The target was a THUMP domain-containing protein from Sulfolobaceae.

Target sequence: MNSYPKVILTTGNNKGRKCAAEVLNRVIPYDENARVEEEVRNVISVYSKLDPLTLYGLLRSAPPSSAFKIFPLMTTTGADAKEAIKEGIITLENKKIQKFYVECYKRGGEINCRELEIGIGMGMRGKGTVNYTDPDSVLFINVMRNFIGLSVLKKGQEKLSASTLKLNI

Starting minibinder sequence: NEEEAFKILSAITGKEQKVQRKILKLKKELAESDDPKIKKKLKKAKKKRKKLIFEFADVADENGLFPGEELKKAAE

Predicted structure:
Amino acid sequence: MNSYPKVILTTGNNKGRKCAAEVLNRVIPYDENARVEEEVRNVISVYSKLDPLTLYGLLRSAPPSSAFKIFPLMTTTGADAKEAIKEGIITLENKKIQKFYVECYKRGGEINCRELEIGIGMGMRGKGTVNYTDPDSVLFINVMRNFIGLSVLKKGQEKLSASTLKLNI
Amino acid sequence: NEEEAFKILSAITGKEQKVQRKILKLKKELAESDDPKIKKKLKKAKKKRKKLIFEFADVADENGLFPGEELKKAAE
Repeated sequence: MNSYPKVILTTGNNKGRKCAAEVLNRVIPYDENARVEEEVRNVISVYSKLDPLTLYGLLRSAPPSSAFKIFPLMTTTGADAKEAIKEGIITLENKKIQKFYVECYKRGGEINCRELEIGIGMGMRGKGTVNYTDPDSVLFINVMRNFIGLSVLKKGQEKLSASTLKLNI
Repeated sequence: NEEEAFKILSAITGKEQKVQRKILKLKKELAESDDPKIKKKLKKAKKKRKKLIFEFADVADENGLFPGEELKKAAE
């Protein structure tokens, strides 16, 4: 079993157990050894042999009722700012993304999100432009306790339809 | 486009989930009865589910969403 999760989901308040069960039920038919754990309150992770994008497709085609956001972790690094910045730049370059922004979340980890955002922005000088309004893609960073997960999605693709129905605050 | 592809994937998923519910019901009935007619229905339902999973995987692959081979192997 891969020691890093393939997907991170966020849930409605106190819905982690329910969401984890829904996710597991969706994935188990394709990977009987799949596991889902709540890493921190309202943040669950999916451990599976399946590719992160396959899991994203399975879950987005049958969204958990209590999930707000989904992040396929296309690249993971140790809890190291330099490594995460390097991998973020490589990912944007390899996908030939010219207009982007970085959105970083702390999910129990201590690595400074601003350091990652600045480092990637500086490393992309001359290769792409930061654009919050009409990006080609968004680089999402999830700073976990022991690792950093990177996702490249189009703006809004991290939001599940259930997340808009759960915005009561 | 990607949004249209996910609409198609969601529709296939709806059909697959209906077949999965039928499979679970048939497995429960079979545990109670060991009826050859129920065994035959279960086999047909499993075949239909496999076909839907292959359709799902083909749509995902054709639209560049993710490689479908992984799901086809899992449906084996």

All structures and binding outcomes here were predicted from models of the two proteins together, and none was measured.

The first step made the binder mutations E2Q, T13D and I53W, which were predicted to be severely damaging. In the starting design, Glu2 and Thr13 on helix 1 formed hydrogen bonds, the former to target Gln157 and the latter to target Arg26 and Ser61. Ile53 on helix 2 lay against target Tyr30. Burying a charged aspartate or fitting a bulky tryptophan may have been costly, but the variant had no reliable placement to inspect. The starting design remained the current lead.

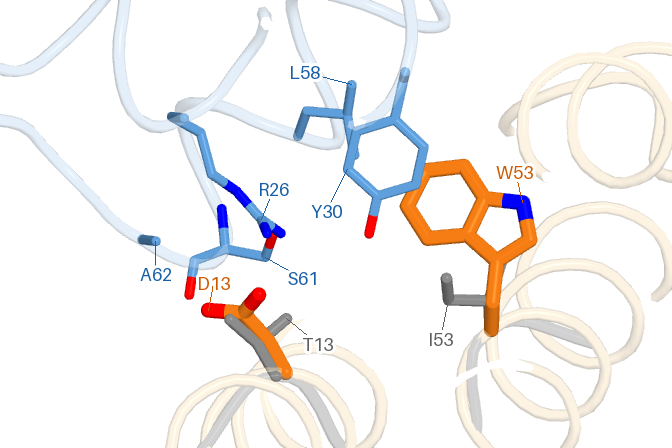
T13D and I53W are overlaid on the earlier pose near target Arg26, Tyr30 and Ser61, with old side chains gray, new ones orange and target residues blue. Throughout, dashed lines are the polar contacts of just the one model drawn; the text goes by what most predictions agree on, which may be fewer bonds.

Next, T13S, F66Y, L71V and A74R ranked far lower and were dropped. The binder's loop residue Phe66 had covered target Leu53, Thr54 and Gly57, while Leu71 and Ala74 on helix 3 met target Tyr30. Serine and valine removed nonpolar surface, and tyrosine and arginine brought polar groups to largely nonpolar contacts. Any of these could explain why no convincing complex emerged.

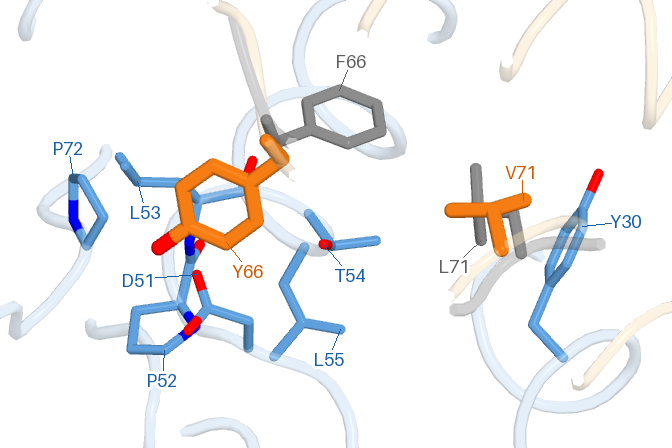
F66Y and L71V are superimposed on the earlier pose beside target Tyr30, Leu53 and Thr54.

S10R with R49W was predicted to boost binding, and the variant became the current lead. Binder Ser10 on helix 1 had only grazed target Arg60 and Ser61. The longer arginine rested on Ser61 and hydrogen-bonded to the backbone of Arg60, despite the nearby like charge. On helix 2, Trp49 lay against target Tyr30, which Arg49 had hardly reached. Both mutations added contact, so neither could claim the gain alone.

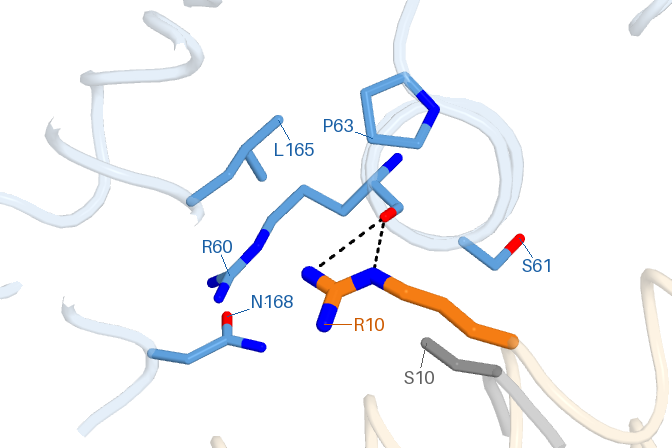
S10R is shown with target Arg60, Ser61 and Pro63.

The combination R10Y, T13F and E70R underperformed badly in silico, leaving the current lead in place. It removed binder Arg10's new backbone bond and Thr13's bond to target Arg26. It also reversed the charge of Glu70 on helix 3, which had touched target Leu50 and hydrogen-bonded to Thr54 and the Asp51 backbone. No dependable pose was found, perhaps because so many polar anchors changed at once.

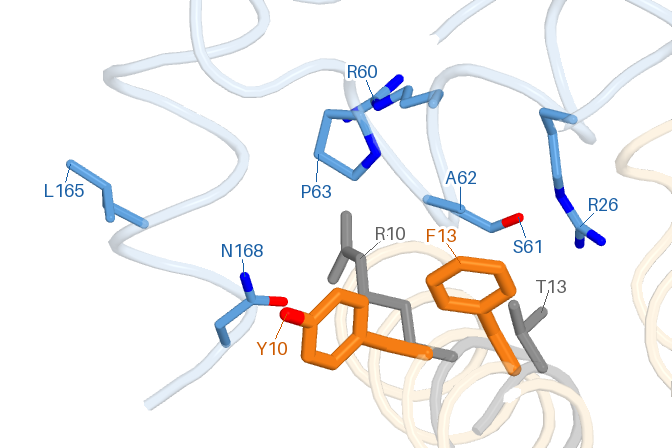
R10Y and T13F appear near target Arg26, Arg60 and Ser61.

F6L, W49R and A74I together ranked much lower and were not kept. The binder shifted on the target. Its Phe6 on helix 1 had lain against target Gly57 and Arg60, whereas Leu6 met Leu165. Arg49 stayed on target Tyr30, and Ile74 reached Tyr30, Leu50 and Thr54. Binder Glu2 lost its salt bridge to target Arg60 and its hydrogen bond to Gln157, but new bonds formed elsewhere, so the contacts did not readily explain so large a fall.

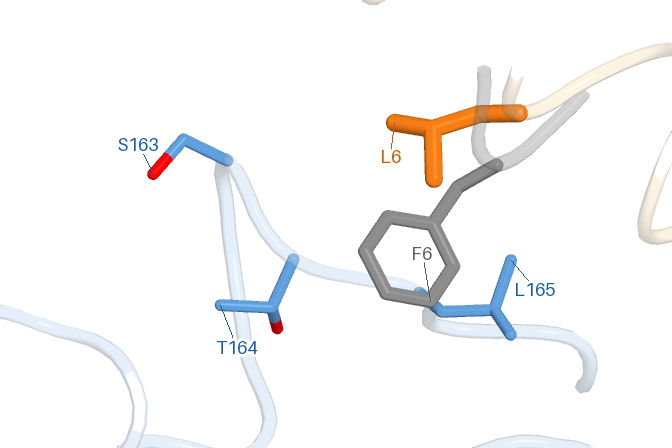
F6L is shown near target Thr164 and Leu165, with the old binder laid onto the new pose.

The following step combined F6L and W49R with E16L and was predicted to be advantageous, giving a new current lead. Again the binder moved and Glu2 lost those bonds. Binder Glu16 on helix 1 had formed a salt bridge with target Arg26 and a hydrogen bond with Tyr30. Leu16 instead lay on the rings of target Pro29 and Tyr30, a natural surface for a nonpolar side chain. Leu6 touched target Ser61 and Leu165, and the restored Arg49 rested on Pro29 and paired with Glu32.

Two mutations were shared with the previous step, so the difference lay in adding Leu16, retaining Ala74, or both.

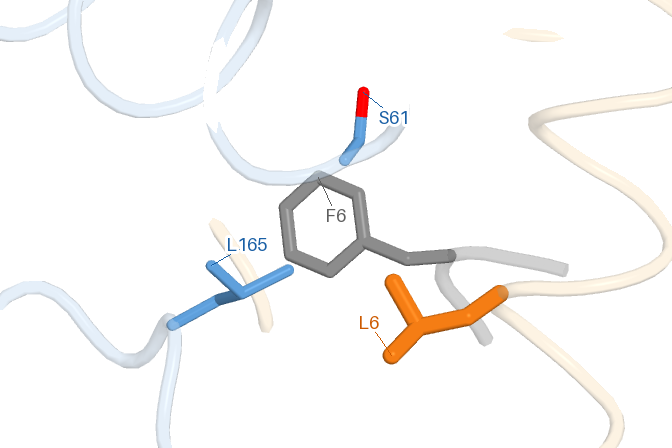
F6L is drawn beside target Ser61 and Leu165, with the old binder fitted onto the new pose.

F56L, E70N and A74S were predicted to be tolerated, with essentially no change in rank, and the current lead stood. On binder helix 2, Leu56 gave up most of Phe56's contact with target Leu58. Asn70 hydrogen-bonded to target Asp51 and Thr54 without placing a negative charge beside Asp51, although it lost the packing that glutamate had supplied. Ser74 made a backbone hydrogen bond to target Lys49. Gains and losses may simply have cancelled.

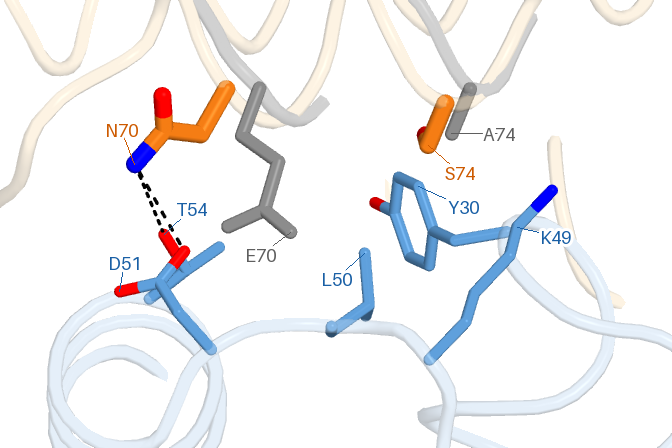
E70N and A74S are shown with target Lys49, Asp51 and Thr54.

E2Q, I53S and F56L were predicted to diminish binding sharply and were discarded, with no trustworthy complex to examine. Binder Glu2 had only skimmed target Ser163 to Leu165, and F56L had just appeared in a tolerated set. Suspicion therefore fell mainly on binder position 53, where a small polar serine could not cover target Tyr30 as isoleucine had.

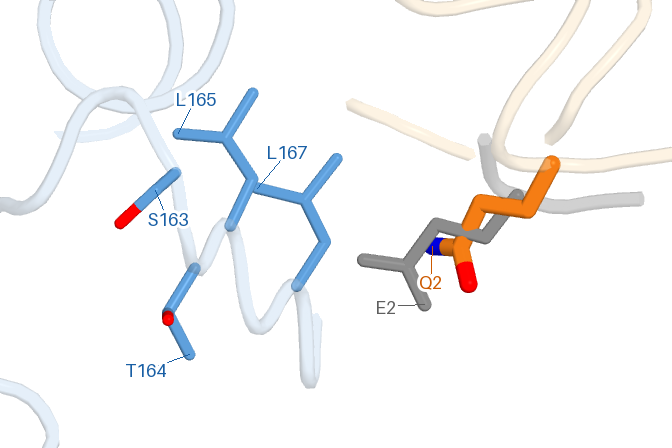
E2Q is pictured near target Ser163, Thr164 and Leu165.

A step carrying L9K, K27E, E70P and K72Y also ranked far below the current lead, and its placement was uncertain. On binder helix 1, Leu9 had rested on target Ser61, and Lys27 had formed a salt bridge with target Glu32, which a glutamate would be expected to repel. Proline at binder position 70 removed a hydrogen-bonding side chain and could have distorted helix 3. Binder Lys72 had made no lasting contact. None of the four was retained.

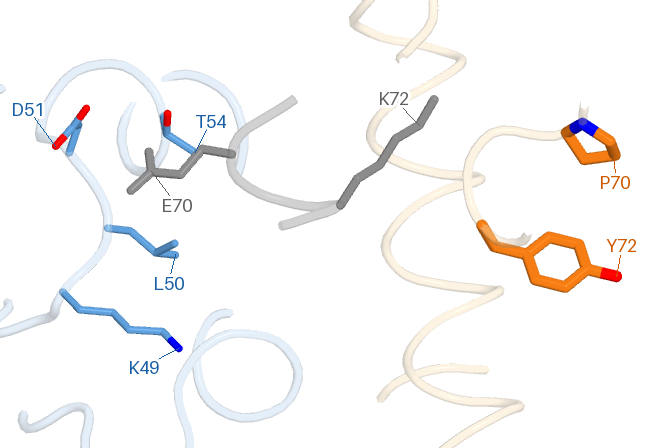
E70P and K72Y are laid onto the earlier pose, with target Leu50, Asp51 and Thr54.

I53L and L71I were predicted to be strongly damaging and were rejected. Both binder residues had lain against target Tyr30, with Leu71 also touching Thr54. Leucine and isoleucine have the same atoms and differ only in where they branch, yet the model could no longer place the binder with confidence. This suggested that shape mattered at one or both positions, beyond being nonpolar.

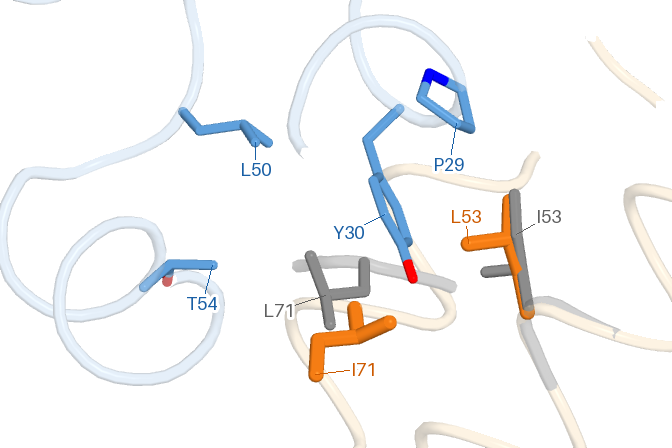
L71I and I53L are overlaid on the earlier pose around target Pro29, Tyr30 and Thr54.

With L65K, E70D, L71I and A74R, the design underperformed heavily in silico and settled into no clear pose, so the current lead was unchanged. Lysine put a charge where the binder's loop residue Leu65 had met target Leu165. Aspartate shortened binder residue 70 while keeping its charge near target Asp51. L71I and A74R had each appeared in a poorly ranked set before, but neither had been tested alone.

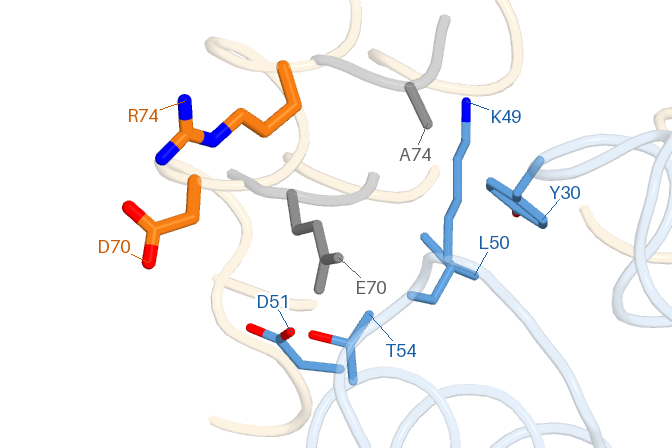
E70D and A74R are placed on the earlier pose near target Tyr30, Leu50 and Asp51.

L6V, L16D and E70V were predicted to weaken binding greatly and were set aside. Valine had less reach than binder Leu6, which touched target Ser61 and Leu165, and it could not reproduce Glu70's side-chain hydrogen bonding. Asp16 put a short, charged group where leucine had covered target Pro29 and Tyr30. These were plausible costs, though no credible complex was available to confirm them.

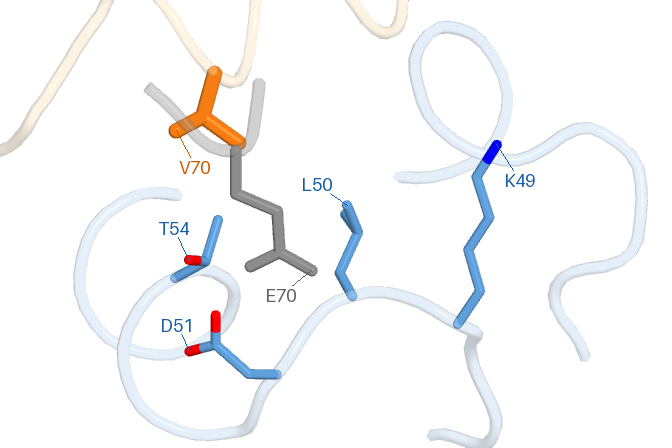
E70V is shown beside target Leu50, Asp51 and Thr54.

L16M, Q17M and L71F ranked far lower and were not adopted. Binder Met16 preserved the contacts with target Pro29 and Tyr30, Met17 on helix 1 gained one with Arg26, and Phe71 added Leu58 to Tyr30 and Thr54. Elsewhere, binder Gln20 lost its hydrogen bond to target Glu32, Phe66 left target Leu167, and Glu70 left target Leu50. The larger ring may have nudged its neighbors away, but the contacts explained the size of the drop only poorly.

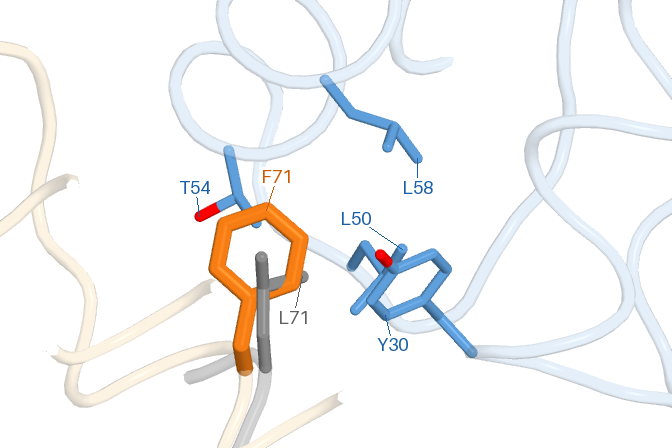
L71F is drawn among target Tyr30, Leu50, Thr54 and Leu58.

Introducing I23P, F56P, G64R and F66W was predicted to be very damaging, and the current lead stayed. The prolines fell within binder helices 1 and 2, where they would interrupt backbone hydrogen bonding. In the binder's loop, arginine replaced a flexible glycine near target Lys166, and tryptophan enlarged the ring that had lain on target Gly57 and Leu167. A disturbed fold could account for the lack of a well-defined complex.

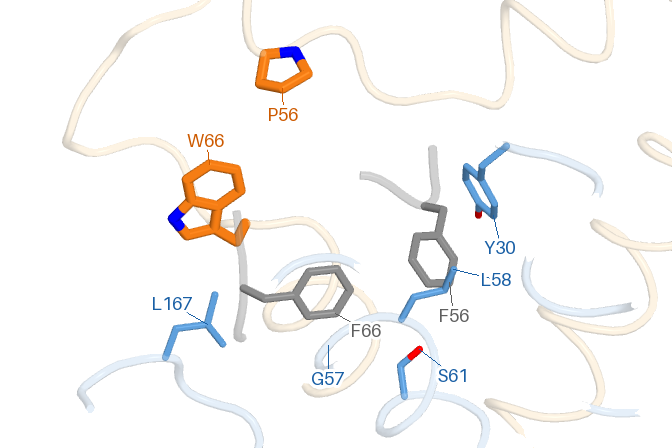
F66W and F56P are superimposed on the earlier pose near target Gly57, Leu58 and Leu167.

K27M with G64Y ranked lower, though less drastically, and was not carried forward. Neutral Met27 could not keep the binder's salt bridge to target Glu32, and Tyr64 brushed target Lys166 no more than glycine had. Binder Gln20 also lost its bond to target Glu32, and Leu16 came off target Pro29. The lysine may therefore have helped hold this stretch of helix 1 in place.

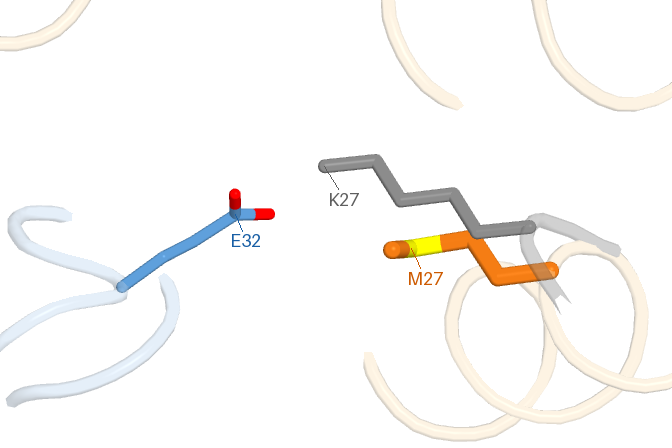
K27M is shown with target Glu32.

R10M, R49Q and F66M were predicted to cut binding steeply and were abandoned. Binder Arg10 had hydrogen-bonded to the backbone of target Ser61, and Arg49 had paired with target Glu32. Methionine could not supply the first interaction, nor glutamine the charge for the second. Met66 also exchanged a flat ring over target Gly57 for a flexible chain. With the binding mode unresolved, these effects could not be separated.

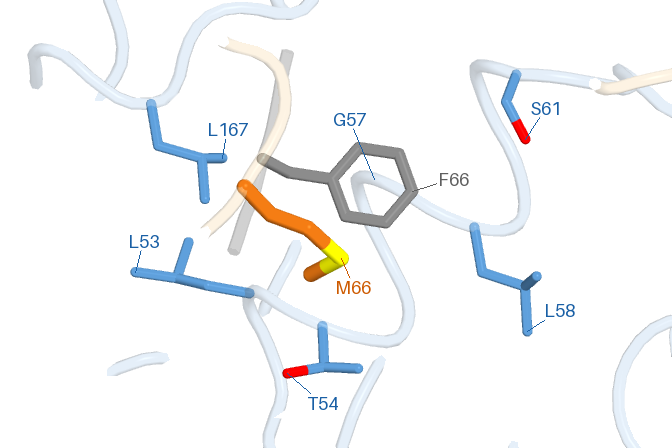
F66M is overlaid on the earlier pose by target Gly57, Leu58 and Leu167.

Q17M, K28A, F56L and G68V outperformed the current lead in silico and were kept. Binder Gln17 had scarcely met target Asn25 and Arg26, whereas Met17 lay against both, plausibly using the nonpolar parts of their side chains. Ala28 on helix 1 and Val68 in the loop made no persistent target contact, and Leu56 touched only lightly. Binder Phe66 traded target Leu167 for Leu58 and Leu165, Leu65 gained Lys166, and Glu70 let go of Thr54. Q17M and F56L had both occurred in much poorer variants, so the gain belonged to the combination.

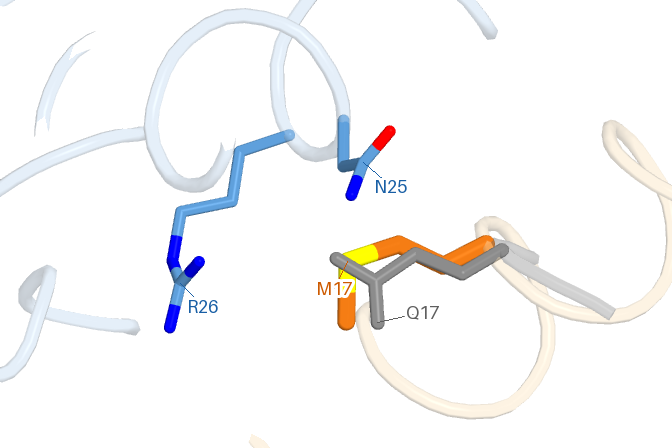
Q17M is pictured with target Asn25 and Arg26.

This design was the best overall, with a confidently modeled interface and a rank far above the start. It carried F6L, S10R, E16L, Q17M, K28A, F56L and G68V, with Arg49 restored.

Final sequence: NEEEALKILRAITGKLMKVQRKILKLKAELAESDDPKIKKKLKKAKKKRKKLIFELADVADENGLFPVEELKKAAE

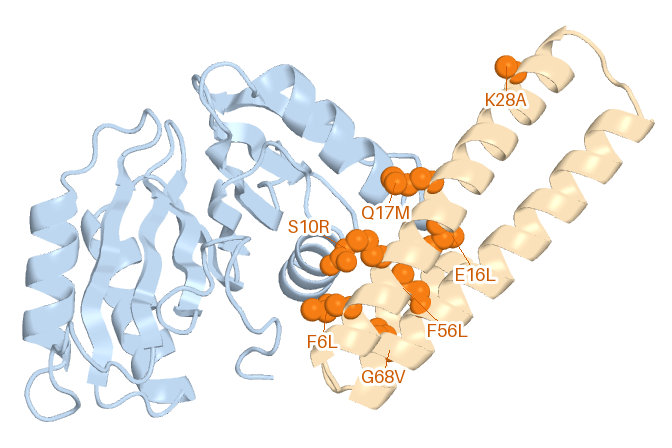
The whole final complex shows the target in pale blue and the binder in pale orange, with side chains that differ from the start as orange spheres.

The predictions favored well-fitted nonpolar side chains around target Tyr30: binder Leu16, Ile53, Leu71 and a small residue at 74. Beside that patch, they favored binder Met17 on target Asn25 and Arg26, and positive Lys27 and Arg49, joined by Gln20, at target Glu32. Binder Leu6, Leu9, Arg10 and Thr13 covered target Ser61 and Ala62, while Leu65 and Phe66 together met target Gly57, Leu58 and Leu165. Binder position 70 suited a polar group able to bond near target Asp51, either glutamate or asparagine.

The models disfavored variants that put prolines in the helices, removed the positive charges facing target Glu32, placed large residues at binder position 74, or replaced binder Thr13, Ile53, Phe66 or Leu71, even conservatively. Since every step changed several residues, these preferences were inferred from combinations.